Mutating a minibinder against a Lentinula DUF4939 protein

The target is a DUF4939 domain-containing protein from Lentinula, possibly just one domain of it.

Target sequence: MSTPEVNTNQLMAQLIEQVAQLTANLHKASAKSSMNKPELFKGSSSAEARRFIAQYQSWAMEQPDLSNNEGKLIKAALGFFSGKAADWATPYLLDVTKR

Starting binder, 64 residues: SKEEVLEYLRKQEAIVNVMAELMMIFVEATGGEAYSEEEALEDIKEIKESFEKMKKRALKALEQ

Predicted structure:
């Protein structure tokens, strides 16, 4: 009986930390690339895929205008694809946005 | 506030759902060779289970 209702700021801080740890097991490399936009995804390896996911999560959490809109969120993620991965992403992007 | 926590959880749930979709897209983009379906399903499971535990705990804390 020691968790008063007014401790939502403390709960929020705990949630932010826990969310940042969701991808920790996937992203064992340096976290230096999680500060801003994700590195462009070219589709070269599972390590690249996992790194992109962790970077995307960190980036997306900072984008309040994209939250709660999965169509906008996936569109933004596909915008970080490059090369042939970008060519592969175009039909999925159009399909998601038309929904 | 309680509303801020609920909104944060909703935002994070949408992001987690997109992450799961992206992992399956990565499988297709790599032909299942560089990032396999088995790897993706395990990663999806781990992330979604971790998030659901966080969500359940946070919702219980707000109800108290």
């Amino acid at each position: 009986m020691s968790t008063p209702e007014v401790n939502t700021n403390q709960l929020m801080a705990q949630l932010i930390e826990q969310v940042a740890q969701l991808t920790a097991n996937l992203h064992k490399a340096s976290a230096k690339s999680s500060m801003n936009k994700p590195e462009l995804f070219k589709g070269s390896s599972s390590a690249e895929a996992r790194r992109f996911i962790a970077q995307y999560q960190s980036w997306a959490m900072e984008q309040p205008d994209l939250s709660n809109n999965e169509g906008k969120l996936i569109k933004a993620a596909l915008g970080f694809f490059s090369g042939k991965a970008a060519d592969w992403a175009t039909p999925y992007l159009l399909d998601v946005t038309k929904r | 506030s309680k509303e801020e926590v609920l909104e944060y959880l909703r935002k994070q749930e949408a992001i987690v759902n997109v992450m799961a979709e992206l992992m399956m897209i990565f499988v297709e983009a790599t032909g299942g060779e560089a990032y396999s379906e088995e790897e993706a399903l395990e990663d999806i499971k781990e992330i979604k289970e971790s998030f659901e535990k966080m969500k359940k705990r946070a919702l219980k804390a707000l109800e108290q």

Every structure and effect described here is a prediction, and none rests on a binding measurement.

The first mutant is Q12→L/A14→S, both in the binder's first helix. Q12 lies against target V19 and M61, while A14 only grazes target N68, E70 and L73. With the starting design as the baseline, predicted affinity stays about level. Leucine keeps the glutamine's partners, and serine just brushes E70. Binder K11 gains a hydrogen bond to the target's M61 backbone but gives up one with N68, which may be an even trade. The starting design remains the current lead.

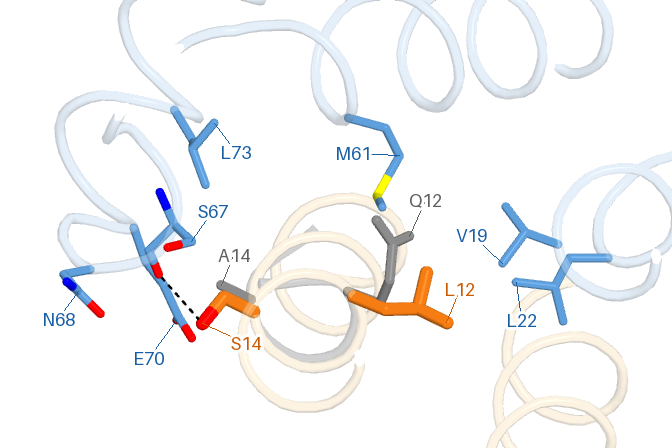
Q12→L/A14→S near target V19, M61, N68 and E70, with old side chains gray, new ones orange and target residues blue. The close-ups each come from a single predicted structure, whose polar contacts are dashed; only those that persist from model to model count as bonds in the text.

Y8→F/L9→I sits a turn earlier, where binder Y8 rests on target M12, L15, I16 and V19, and L9 on target L15. Think of the pair as neutral for predicted binding. Phenylalanine covers the same greasy patch, suggesting that the ring matters more than the hydroxyl. Isoleucine hardly reaches L15, at no evident cost. Neither is kept.

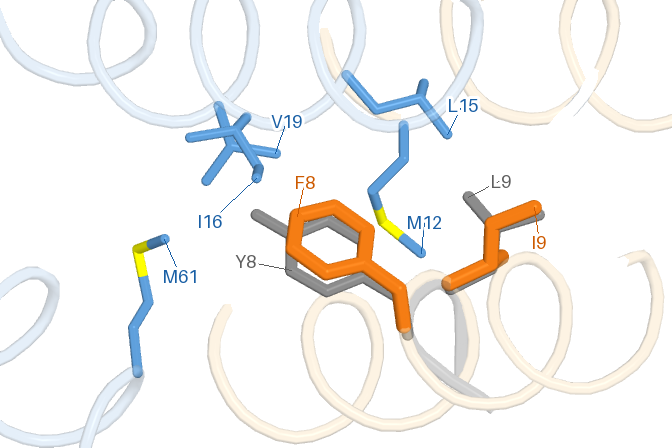
Y8→F/L9→I with target M12, L15, I16 and V19.

I15→M/L22→F changes the middle of the first helix. Binder I15 packs against target Q57, A60, M61 and L73, and L22 is surrounded by target I53, Y56, I74 and A77. According to the model, the pair sharply decreases binding and is discarded. There is no reliable pose to inspect. A ring may be too bulky for the leucine's pocket, but the flexible methionine could also be responsible.

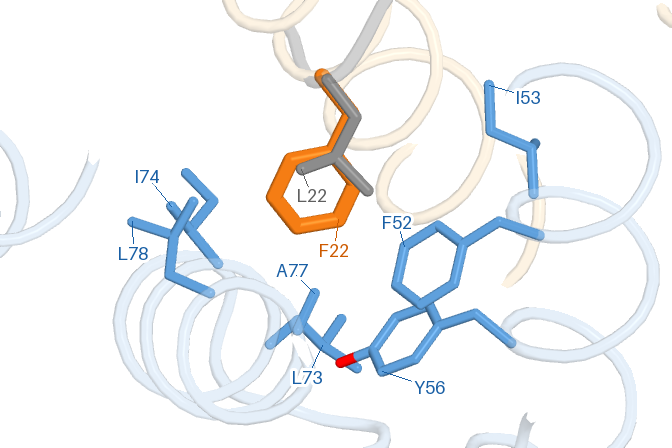
L22→F among target I53, Y56, I74 and A77.

On the second helix comes S50→Y/L62→M. Binder S50 only skims target L22, and L62 leans on target L11. The mutant is predicted to bind about as before. Tyrosine lies along target Q18 and L22 and hydrogen-bonds to the Q18 backbone, while methionine stays on L11. The added contact buys no clear gain, perhaps because it lies at the rim of the interface, and the current lead stands.

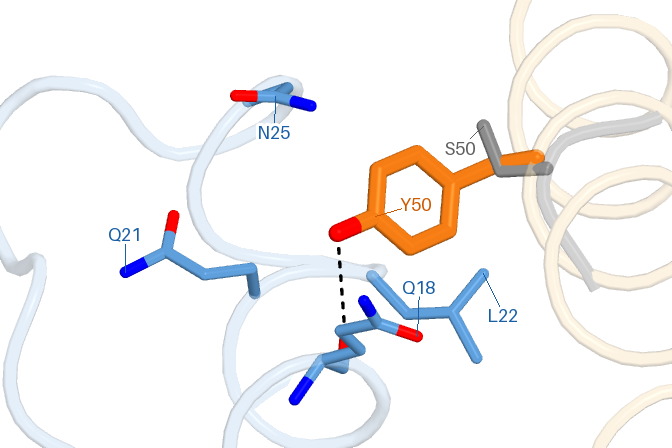
S50→Y beside target Q18 and L22.

L9→F/A14→V enlarges binder L9, which touches target L15, and A14, which hovers by target N68, E70 and L73. Against the current lead, computed affinity holds at about baseline. Phenylalanine keeps L15 and valine meets target S67, but binder I15 slips off target Q57 and L73, and binder K11 loses its bond with N68. Both sites seem to accept bulk without profiting from it, and neither mutation is retained.

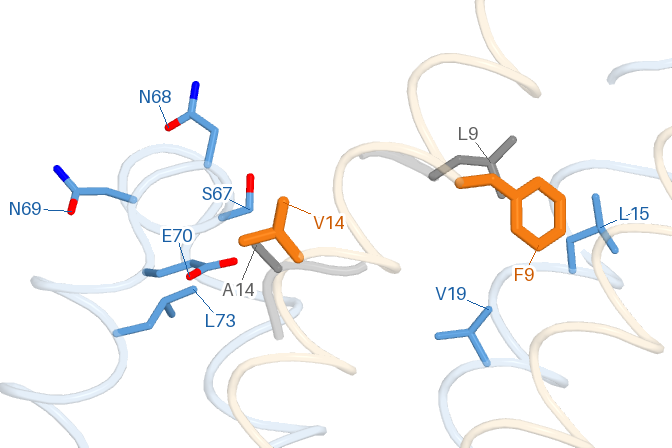
L9→F/A14→V near target L15, S67, N68 and E70.

Q12→L now appears alone, replacing the binder glutamine that lies on target V19 and M61. Count it as a neutral mutation in the model. Leucine has the same neighbors, and binder Y8 and K11 settle onto M61, with K11 bonding to its backbone. The glutamine's amide is apparently dispensable, but leucine does not earn a place in the lead.

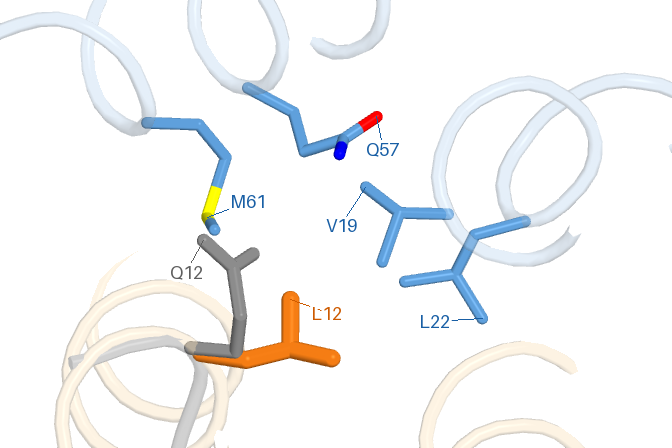
Q12→L with target V19 and M61.

E46→Q removes the charge from a second-helix glutamate that hydrogen-bonds to target N25. The model has binding essentially unaffected. Glutamine loses the bond and makes only glancing contact with target N25 and L26. That bond is probably worth little, as is common when water can serve either partner. E46 stays.

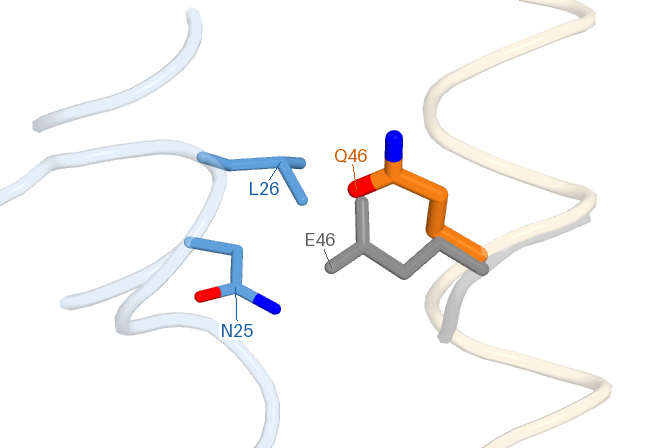
E46→Q next to target N25 and L26.

In S1→N/L22→Y, the binder's terminal S1 has a backbone hydrogen bond with target T8, and L22 fills the pocket of target I53, Y56, I74 and A77. This mutant is predicted to bind far less readily and is dropped. Again no trustworthy pose emerges. Neither mutation is isolated, but both mutants with a ring at binder position 22 have fared very badly, so I suspect crowding in that pocket.

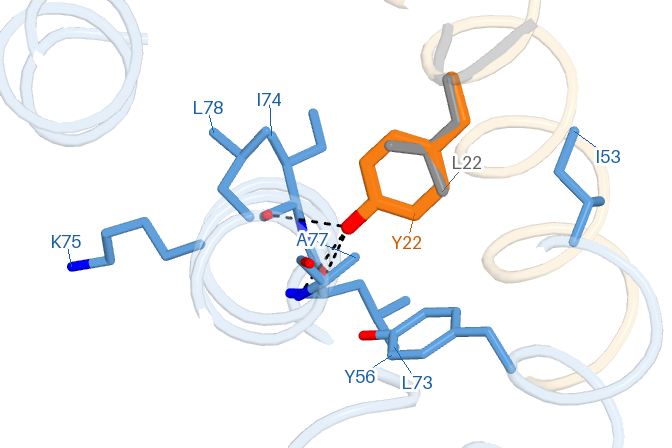
L22→Y among target I53, Y56, I74 and A77.

E46→W puts a large aromatic in place of the binder glutamate bonded to target N25. Relative to the current lead, predicted affinity scarcely moves. Tryptophan rests against N25 without the hydrogen bond. With an acid, an amide and an indole all doing about equally well, this looks like a permissive edge position. The lead is unchanged.

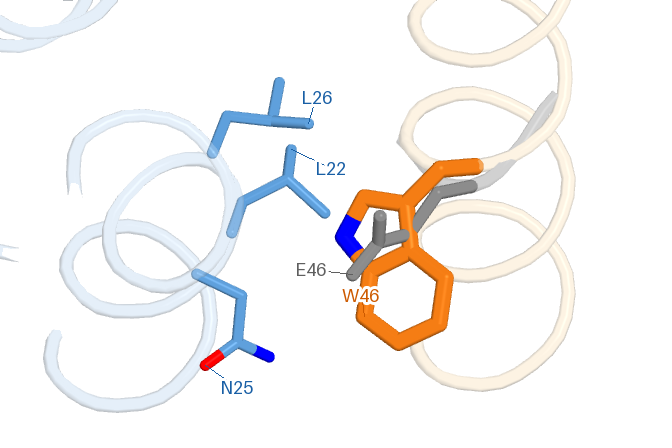
E46→W near target L22, N25 and L26.

S1→K/N17→Q alters two polar contacts, the backbone bond between binder S1 and target T8, and the hydrogen bond from binder N17 to target E70. Regard the pair as neutral for modelled binding. Both bonds disappear, and the longer side chains only brush their old partners, while binder Y8 and K11 pick up target M61. Neither bond seems essential, though the new packing could mask a small cost. The pair is not carried forward.

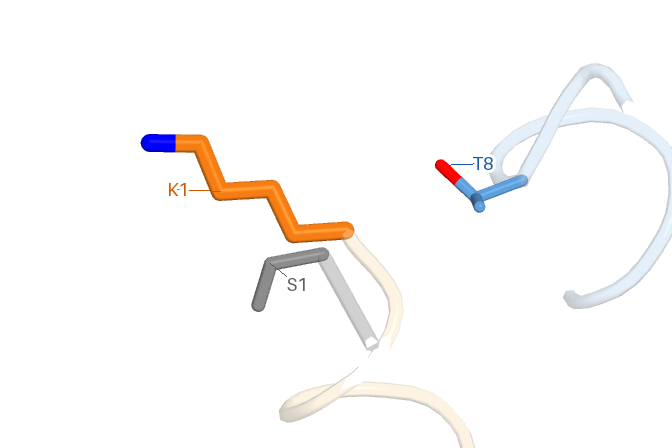
S1→K beside target T8.

A58→D/L62→V is near the binder's C-terminus, where A58 sits on target L11 and L15, and L62 on L11. In the structural model, binding is left about where it was. Neither new residue holds a steady contact, and the binder's neighboring N-terminal end loses its hold on target T8, L11 and M12. An acid should be unwelcome beside leucines, so the mild result suggests that this end contributes little. The current lead stays.

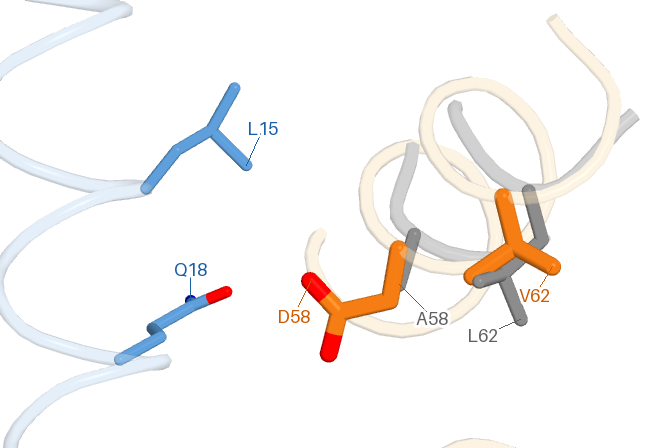
A58→D/L62→V near target L15 and Q18, with the old binder laid onto the new pose.

A14→K/R57→K replaces two residues that hardly engage, binder A14 near target N68, E70 and L73, and binder R57 near target Q18. The binder is expected to bind much as before. K14 reaches N68 and E70, whereas K57 finds no stable partner. Lysine beside a glutamate looks attractive, but no salt bridge appears, and the binder's N17 and K11 lose their bonds with E70 and N68, possibly cancelling any benefit. Neither lysine is kept.

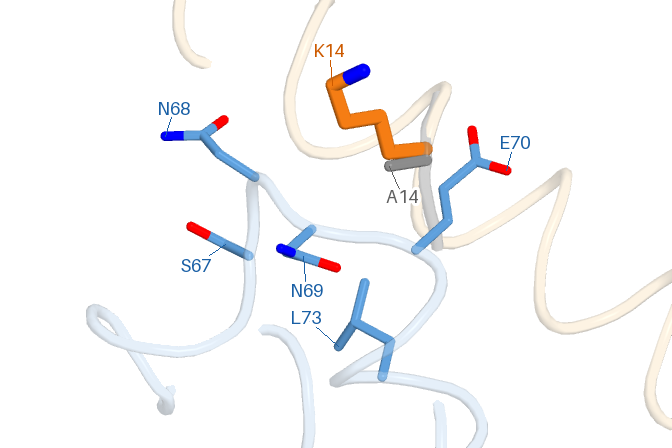
A14→K by target S67, N68 and E70.

Y35→R/A61→Q involves binder Y35, in the loop between the helices, which lies on target S46 and A49, and binder A61, which touches target L11. With the current lead as the baseline, the pair lowers predicted affinity and is set aside. Glutamine still touches L11. Arginine keeps S46 but leaves A49 and brings its positive charge close to target R50, and the salt bridge from binder E39 to R50 is lost. Repulsion is the likeliest explanation, though the glutamine may share the blame.

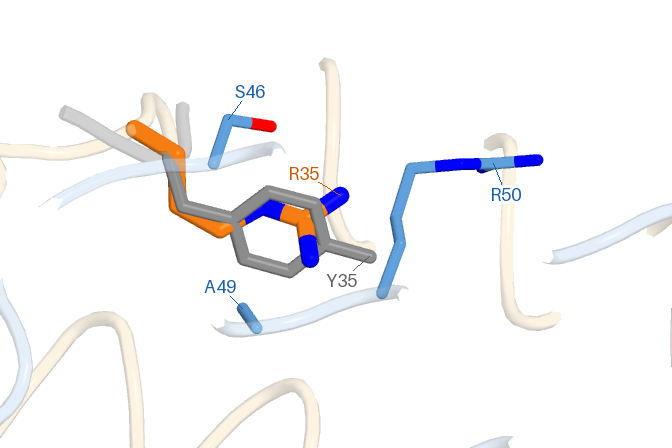
Y35→R near target S46, A49 and R50.

In N17→A/D43→K, binder N17 hydrogen-bonds to target E70, while binder D43 rests on target L26 and forms a salt bridge with R50. Think of this as a downgrade to predicted binding, also not adopted. The pose is too uncertain to read. Since the N17 bond has been lost before without clear harm, the charge reversal facing R50 is the stronger suspect.

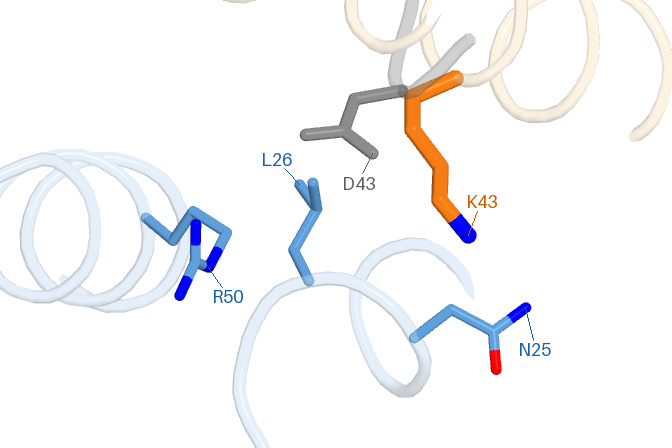
D43→K with target N25, L26 and R50.

A29→I is a single mutation toward the end of the binder's first helix, where the alanine has no steady contact with the target. According to the model, it increases binding. Isoleucine reaches target F41, F81, A85 and W88, a largely aromatic patch that a methyl group is apparently too short to use. Burying that surface probably explains the gain, and here the credit belongs to one mutation. This mutant becomes the current lead.

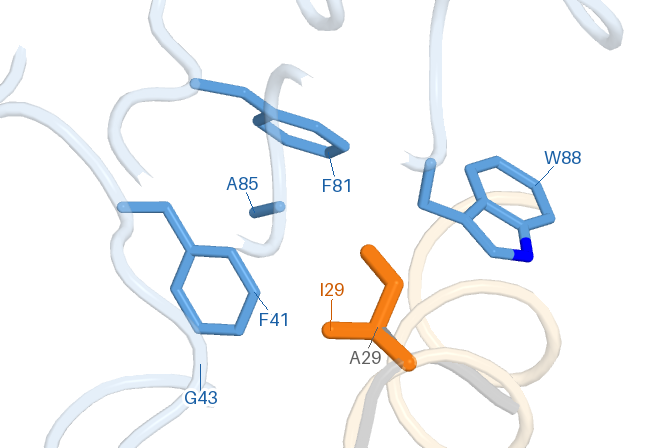
A29→I among target F41, F81, A85 and W88.

A14→S/E28→P is built on that lead, in which binder A14 touches target N68 and binder E28 lies against target W88. The binder is now predicted to bind more readily. Serine shifts to target E70, proline stays on W88, and binder F51 makes contact with target L22. A proline ring may suit the indole better than a carboxylate does, and A14→S was earlier part of a neutral pair. Still, neither is tested alone, and the contacts do not settle it. Both join the current lead.

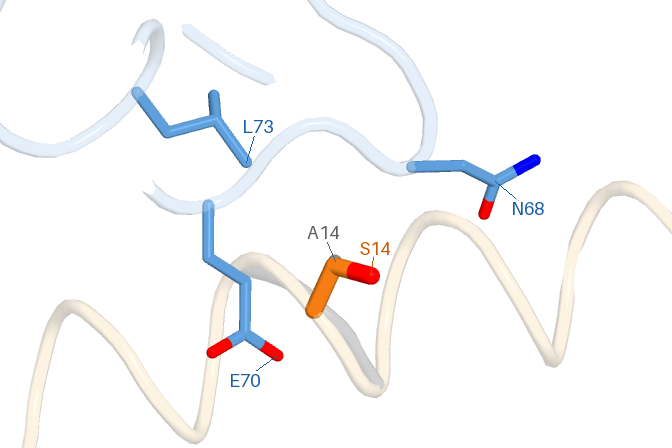
A14→S near target N68, E70 and L73.

E21→Q neutralizes a first-helix glutamate that, in the current lead, packs against target I74, hydrogen-bonds to target Y92 and forms a salt bridge with target R99. Against that baseline, computed affinity falls. Glutamine makes neither polar interaction and only grazes E70, I74 and Y92, and binder I25 comes away from target F81. A new backbone hydrogen bond between binder I29 and target K84 does not make up for it. The two side chains are nearly the same shape, so the charge is probably what matters. E21 stays.

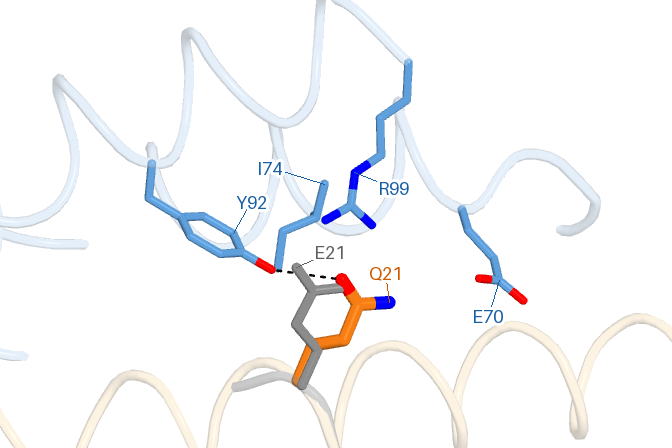
E21→Q with target E70, I74, Y92 and R99.

Q12→V/A61→L changes both helices. In the current lead, binder Q12 touches target V19, and binder A61 touches target L11. Think of the pair as a predicted upgrade to binding. Valine contacts both V19 and target M61, and leucine stays on L11, although binder F51 lets go of target L22. Better nonpolar coverage is plausible at either site, but leucine at position 12 touched the same residues without a gain, so I cannot assign the credit. Both mutations are kept.

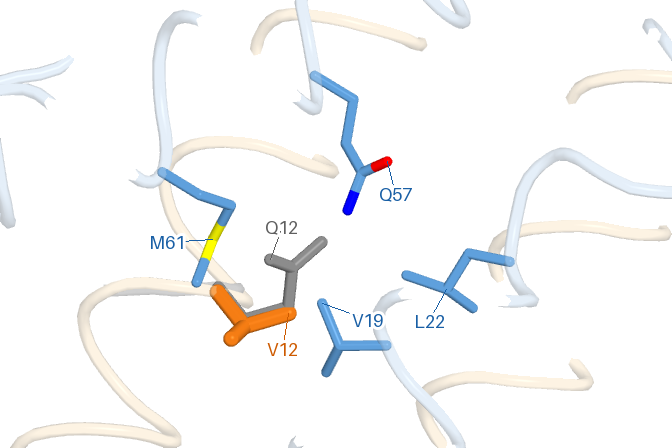
Q12→V beside target V19 and M61.

That mutant is the best of the run. It carries Q12→V/A14→S/E28→P/A29→I/A61→L, has a confidently modelled interface, and is predicted to bind far better than the starting design.

Final binder: SKEEVLEYLRKVESIVNVMAELMMIFVPITGGEAYSEEEALEDIKEIKESFEKMKKRALKLLEQ

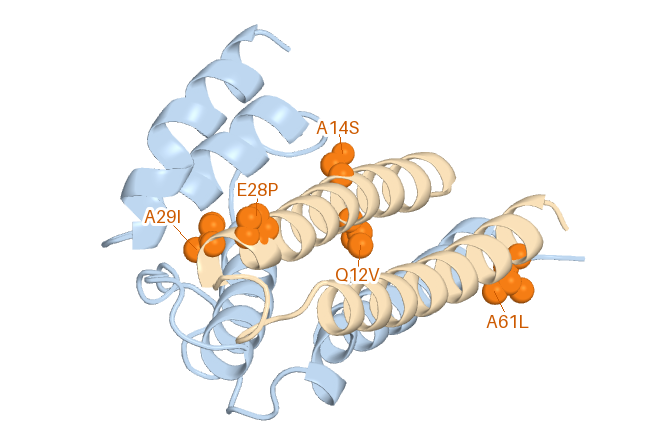
The whole final complex, with the target pale blue, the binder pale orange and side chains that differ from the start as orange spheres.

The predictions favor a binder whose first helix lays a continuous hydrophobic face along this target. Binder I15, V18, M19, L22, I25 and F26 form its core, against target residues including I53, Y56, L73, I74 and F81, though most of that face is not varied here. Leucine is the safe choice at binder position 22, and aromatic rings there are best avoided. The clearest gain comes from isoleucine at binder position 29, reaching target F41, F81, A85 and W88. The model also favors proline at binder position 28 together with serine at 14, and valine at 12 together with leucine at 61, each supported only as a pair.

Around that core, the predictions favor acids facing the target's arginines: binder E21 for R99 and Y92, and binder E39 and D43 for R50. Keep binder Y35 on target S46 and A49, and avoid positive charge near R50. Either tyrosine or phenylalanine serves at binder position 8, while positions 9, 46, 50, 58 and 62 tolerate the substitutions tried with little predicted change. An extra contact or hydrogen bond at those margins appears to be worth less than filling the aromatic patch and keeping the charges matched.